Engineer: The site on this target, the ribonuclease VapC from Pseudomonadota, features a tryptophan among arginines. The target is: MSMAPLVFVDTNVLLYAFDDREPVKRDAARAWLRACWARRCGRVSNQVLHEFYWNARKKFSSALSAGDARAEVRRYQLWQPWQTDHATVESAWAVESRWGLSYWDALMVAAAQQQACTHLLTEDLQHGQTIDSLRIVNPFLQGPELLDEFAA

The starting binder, a 76-residue minibinder, is: NKRKERIKELKEKLDELQDEYDDAEEKLAKAIAEASSSSSAEAKEKAEAIANSEKQKMNDVMFEIVDEKFKLLREQ

Backbone model:
């Protein structure tokens, strides 16, 4: 039986959706986010949302008010963000050692694994790589039509 | 002009959707509270069914909100 997809979304994908200076990446990020919302298959962690808010305030304050950035964070509570705990940190250390990732990338991978995600949507790791059961997808090389390969 | 009219309509739609979302969220909170305080298995099951229905509505409305928000951002 084919598994339903669960897509962990990297912080930068959330940010690109508001970045009018990168219109191609903006539109790609928006398409992926729409698909994740439509299929209810999107996942994040508290780390992702903390990073999103901080960067939105520092880099996009003219395009995204504090109120709008907070509204985005509130909306993502529907994805039940993974609350990084020490068990997740232990898993991240194992990922860091085995795969040679930076700590922050390893922490993101561990959060995705703890949620049984099937895909990790990020620009910063190798598109097509599989880390254990987690498939890395670069949203700017592969569109959300990938999800059509799985049952609704 | 036509662009300004589309922006106004999108903002009005987003306000309506936000009201629908807030209403469902309030009903969800009430249903959760009723389920938690109920001593009757029948009353608890009814409250849980209402909670599930309102959660589904919240998800459906949120997708519409996200979709309309991206349309609004494209017009601005």
């Amino acid at each position: 039986m084919s598994m339903a997809p669960l897509v962990f979304v990297d912080t930068n994908v959330l940010l690109y959706a508001f970045d009018d200076r990168e219109p191609v990446k903006r539109d790609a990020a928006r398409a992926w986010l729409r698909a994740c919302w439509a299929r209810r298959c999107g996942r994040v962690s508290n780390q992702v949302l903390h990073e999103f808010y901080w960067n939105a305030r520092k880099k996009f304050s003219s395009a995204l008010s504090a109120g709008d950035a907070r509204a985005e964070v509130r909306r993502y509570q529907l994805w039940q963000p993974w609350q990084t705990d020490h068990a997740t940190v232990e898993s991240a250390w194992a990922v860091e050692s085995r795969w040679g990732l930076s700590y922050w990338d390893a922490l993101m991978v561990a959060a995705a694994q703890q949620q049984a995600c099937t895909h990790l949507l990020t620009e910063d790791l190798q598109h097509g790589q599989t880390i254990d059961s987690l498939r890395i997808v670069n949203p700017f090389l592969q569109g959300p039509e990938l999800l059509d390969e799985f049952a609704a | 002009n036509k662009r300004k009219e589309r922006i106004k309509e999108l903002k009005e739609k987003l306000d309506e959707l936000q009201d629908e979302y807030d209403d469902a969220e309030e009903k969800l909170a009430k249903a959760i509270a009723e389920a938690s305080s109920s001593s009757s298995a029948e009353a608890k099951e009814k409250a849980e069914a209402i909670a599930n229905s309102e959660k589904q509505k919240m998800n459906d409305v949120m997708f519409e909100i996200v979709d309309e928000k991206f349309k609004l951002l494209r017009e601005q």

How do they meet?

Analyst: The binder's second helix lies across target Trp37, with acidic side chains pairing with target Arg34 and Arg40. Every structure and every gain or loss here is a computational estimate, not a measurement.

Engineer: Evaluate K69E with F70I: better, worse or equivalent?

Analyst: Far worse, by prediction. On the second helix, Lys69 pairs with target Glu72, and Phe70 rests on target Ala17, Arg30 and Arg34. Reversing the charge and removing the ring could each hurt, but the variant has no reliable pose to inspect.

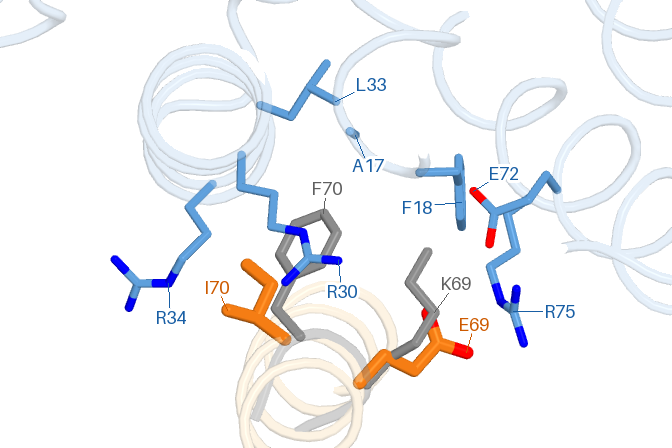
K69E and F70I overlaid on the earlier pose near target Arg30, Arg34 and Glu72, with old side chains gray, new ones orange and target residues blue. Each close-up shows one of several predicted models, with close polar atoms joined by dashes; only those that persist from model to model count as bonds in the text.

Engineer: Do F70M and L73Y favour binding or disfavour it?

Analyst: They strongly disfavour it in the model. Leu73, a turn beyond Phe70, sits against target Phe18 and Arg30. Moving the aromatic bulk along may spoil the fit, though the placement is too uncertain to tell.

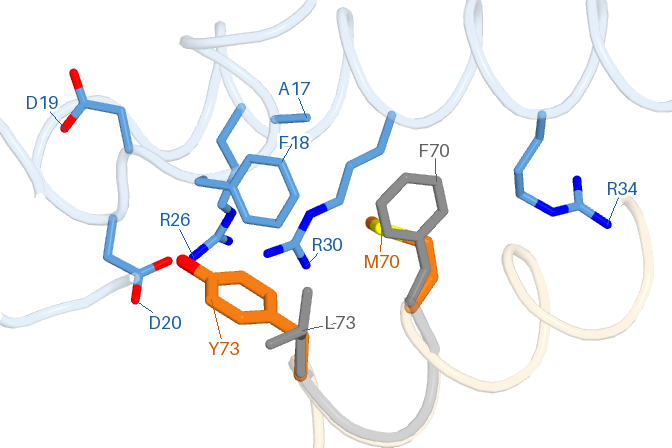
F70M and L73Y overlaid on the earlier pose near target Phe18 and Arg30.

Engineer: Do D60L and K69E make the binder stick better?

Analyst: No, predicted binding falls sharply. Asp60 forms a salt bridge with target Arg40, which leucine cannot do, and the Lys69 partnership goes too. No dependable pose emerges.

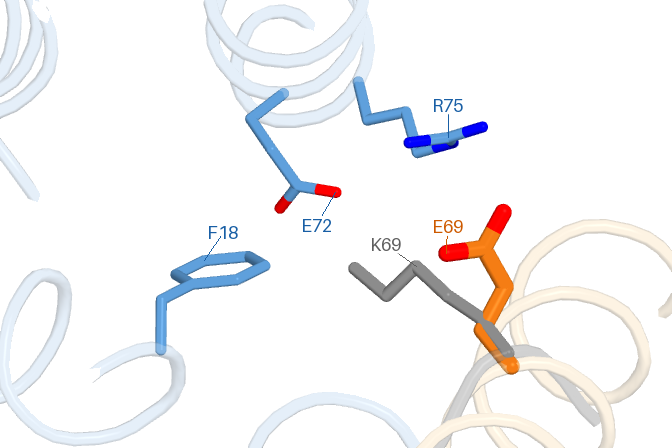
K69E overlaid on the earlier pose near target Glu72 and Arg75.

Engineer: Rank L28R with N59Y against the incumbent, still the starting design.

Analyst: The variant is predicted stronger and becomes the incumbent. Asn59 meets only target Arg40, whereas Tyr59 also covers Trp37, Leu78 and Trp79, a surface suited to a broad ring. On the first helix, position 28 goes from no lasting contact to grazing target Leu78, and Gln18 gains a hydrogen bond to target Arg75. Tyrosine seems the likelier contributor, but it is not isolated.

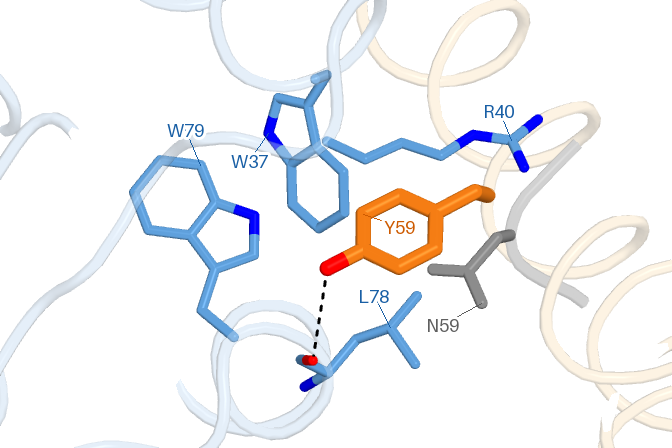
N59Y with target Trp37, Arg40, Leu78 and Trp79.

Engineer: Is Y59I with R74Y better, worse or equivalent?

Analyst: Computed to be far worse. Ile59 only brushes target Leu78, and the pose shifts. Late in the second helix, binder Arg74 pairs with target Asp27, albeit near other arginines; tyrosine there finds no steady partner. Either loss could matter.

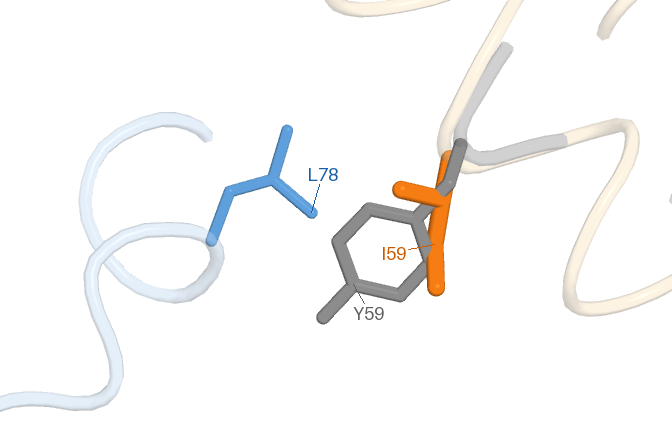
Y59I near target Leu78, with the old binder overlaid on the new pose.

Engineer: Does Y59F alone help or hinder?

Analyst: It is predicted to hinder greatly. The binder docks differently, with Phe59 against target Leu33, Arg34 and Trp37, away from Leu78 and Trp79. Only a hydroxyl is missing, so I infer that it helps position the ring, although the incumbent shows no hydrogen bond from it.

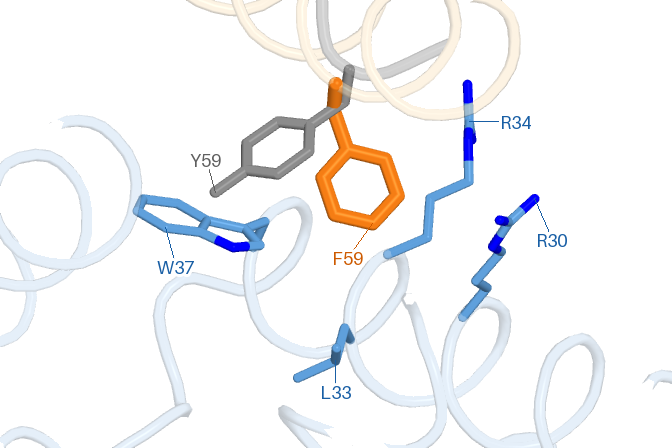
Y59F near target Leu33, Arg34 and Trp37, with the old binder overlaid on the new pose.

Engineer: Would Q18E with L73D tighten the hold?

Analyst: No, the modelled hold is much weaker. Glu18 turns the hydrogen bond with target Arg75 into a salt bridge, and Asp73 pairs with target Arg30. But position 73 leaves target Phe18, and Val66 leaves target Trp37. Exposed charge pairs apparently cannot repay lost nonpolar packing.

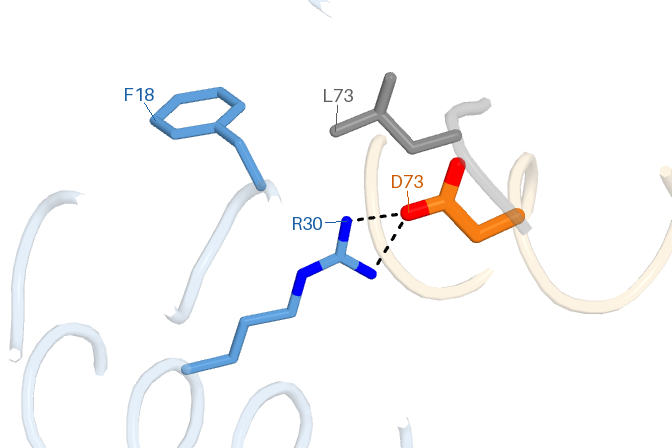
L73D with target Phe18 and Arg30.

Engineer: Which binds more strongly, the incumbent or Q56E with K69E?

Analyst: The incumbent, by prediction. On the second helix, Glu56 converts a hydrogen bond with target Arg40 into a salt bridge. Glu69 pairs with target Arg75, which should repel lysine, yet abandons target Glu72 and Phe18. Binder Phe70 and Leu73 also lose packing, perhaps outweighing the new pairs.

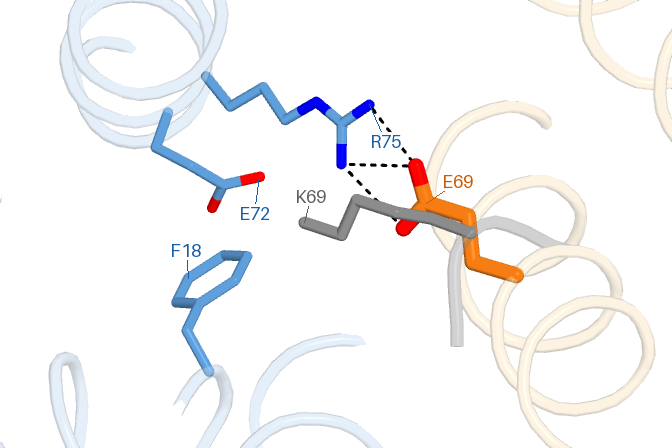
K69E with target Phe18, Glu72 and Arg75.

Engineer: Evaluate F70L with L73G.

Analyst: A far worse binder, as modelled, with no trustworthy pose. Both changes remove bulk that covers target Ala17, Phe18 and Arg30, and glycine may also loosen the helix.

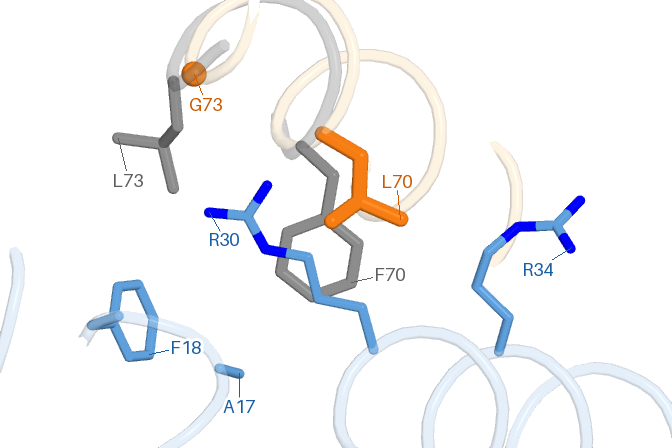
F70L and L73G overlaid on the earlier pose near target Ala17, Phe18 and Arg30.

Engineer: Do K55L and F63W favour binding?

Analyst: They are expected to disfavour it. Both lie on the second helix, where position 55 is peripheral either way. Phe63 meets target Arg34 and Ala38; Trp63 hydrogen-bonds to the Arg34 backbone and adds Trp37. However, the pose shifts and Tyr59 loses target Trp79, so the larger ring may displace its neighbours.

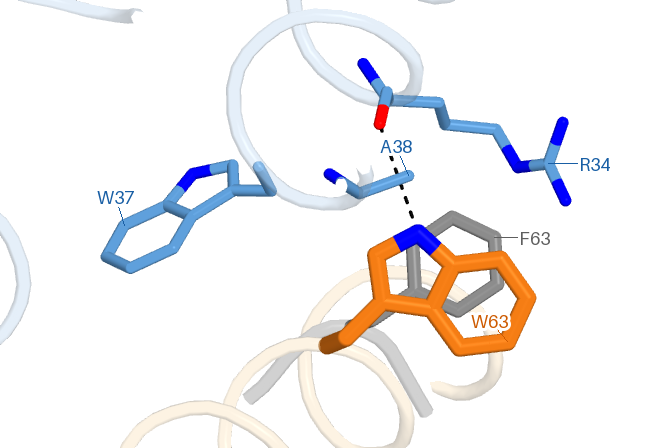
F63W with target Arg34, Trp37 and Ala38.

Engineer: Does Y59V with R74H improve the grip?

Analyst: No, the computed grip is far poorer. Val59 reaches only target Arg40, probably being too short to span the tryptophans. His74 merely skims target Arg30, giving up the bridge to Asp27.

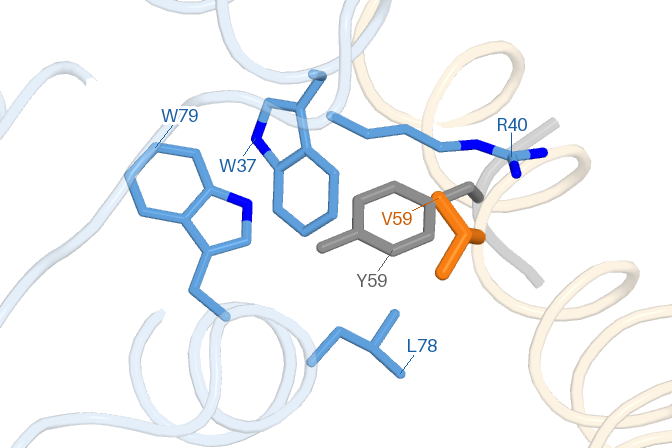
Y59V with target Trp37, Arg40, Leu78 and Trp79.

Engineer: Rank Y21F with F70Y against the incumbent.

Analyst: The variant appears stronger in the prediction, and both changes carry forward. On the first helix, Tyr21 hardly reaches target Leu78, while the less polar Phe21 settles against Leu78 and Arg75. Tyr70 keeps target Arg30 but loses Ala17 and Arg34. The contacts point to position 21, without proving it.

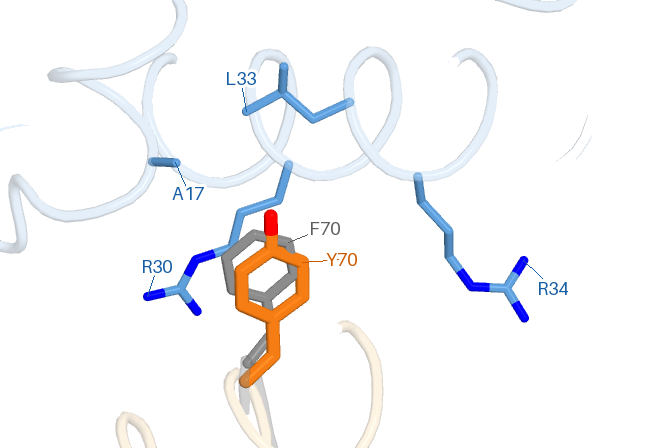
F70Y with target Ala17, Arg30 and Arg34.

Engineer: F21Y with L73M: better, worse or equivalent?

Analyst: Predicted far worse. Met73 retains leucine's partners, target Phe18 and Arg30, while Tyr21 retreats to the fringe of target Arg75 and Leu78. That again suggests the hydroxyl is unwelcome there, though flexible methionine may share the cost.

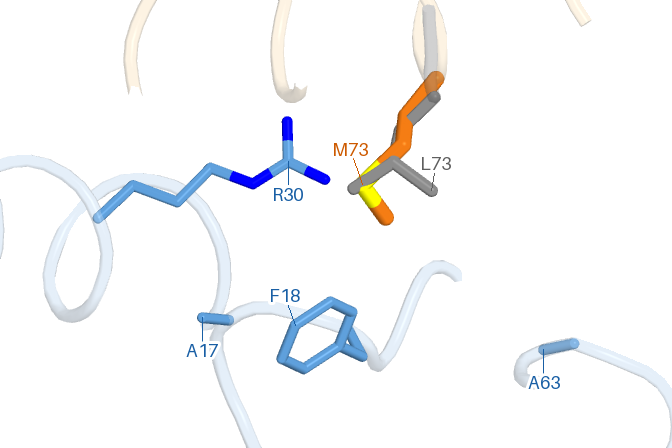
L73M with target Phe18 and Arg30.

Engineer: Is I65L favourable or unfavourable?

Analyst: Favourable in the model, giving a new incumbent. Both residues lean on target Arg75, and Phe63 loses target Arg34, so the contacts do not explain it. Leucine generally suits helices better, which might steady the second one.

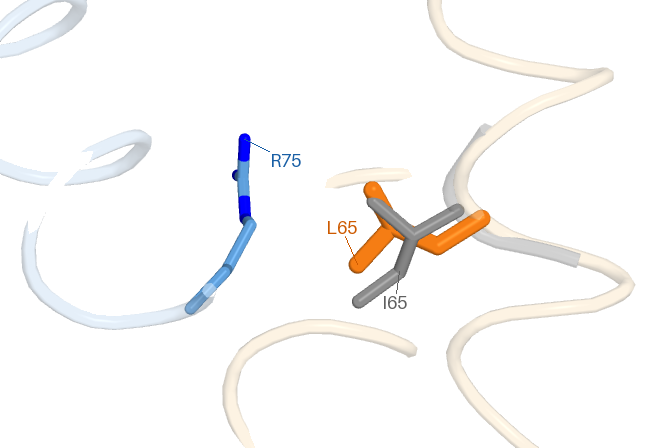
I65L with target Arg75.

Engineer: Does M62A make it stick better?

Analyst: No, it is predicted to bind worse. In the middle of the second helix, Met62 spans target Trp37 and Arg75; alanine reaches only Trp37. Lys69 also loses target Glu72. Despite added contacts from Tyr59 and Phe63, the long side chain seems useful.

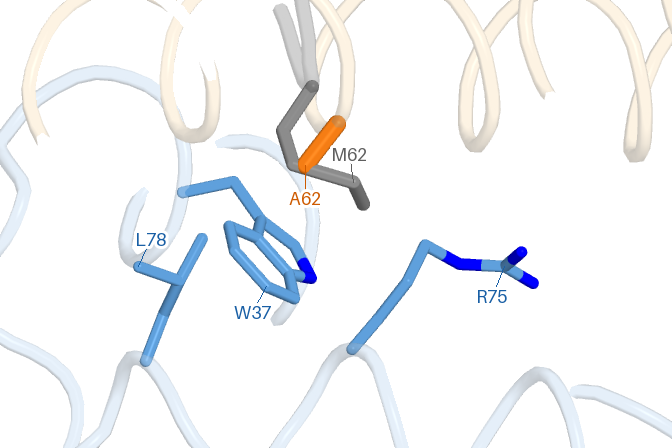
M62A with target Trp37, Arg75 and Leu78.

Engineer: Which ranks higher, the incumbent or R28H with D67E?

Analyst: The incumbent has the stronger predicted binding. On the second helix, Glu67 keeps aspartate's salt bridge to target Arg34 and adds packing. His28 loses arginine's light touch on target Leu78 and Gln80, and both Gln18 and Phe21 leave target Arg75. The cost may lie with the first helix.

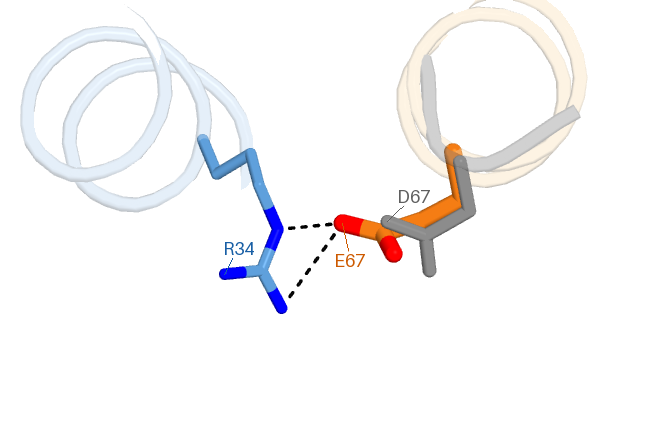
D67E with target Arg34.

Engineer: Which design is best overall?

Analyst: The one carrying Y21F, L28R, N59Y, I65L and F70Y, predicted to bind far better than the start, with a confidently modelled interface: NKRKERIKELKEKLDELQDEFDDAEEKRAKAIAEASSSSSAEAKEKAEAIANSEKQKMYDVMFELVDEKYKLLREQ

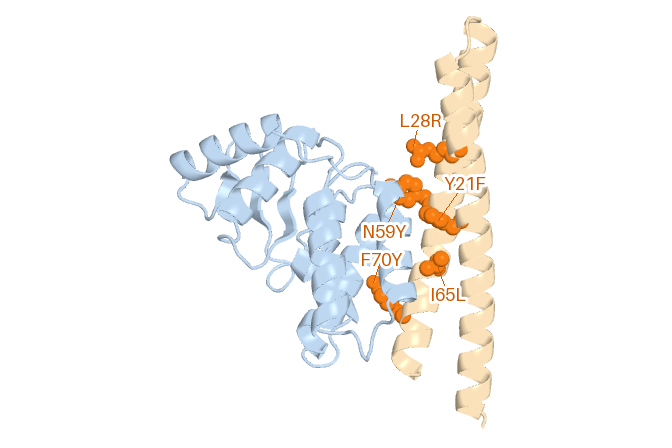
The final complex, with the target pale blue, the binder pale orange and side chains that differ from the start as orange spheres.

Engineer: What does this target want from a binder?

Analyst: The predictions favour tyrosine at binder position 59, across target Trp37, Arg40, Leu78 and Trp79. They favour nonpolar cover for target Arg75 from binder Phe21, Met62 and Leu65, with Gln18 supplying a hydrogen bond. Further along, the best design has an aromatic ring at 70 against target Arg30 and leucine at 73 against target Phe18. Binder Asp60, Asp67 and Lys69 pair with target Arg40, Arg34 and Glu72 respectively.

The predictions argue against shrinking 59 or 62, even by Tyr59's hydroxyl. More tentatively, since these changes come in pairs, avoid removing the ring at 70, enlarging 63, reversing the charge at 69 or trading packing for extra salt bridges, however arginine-rich the site looks.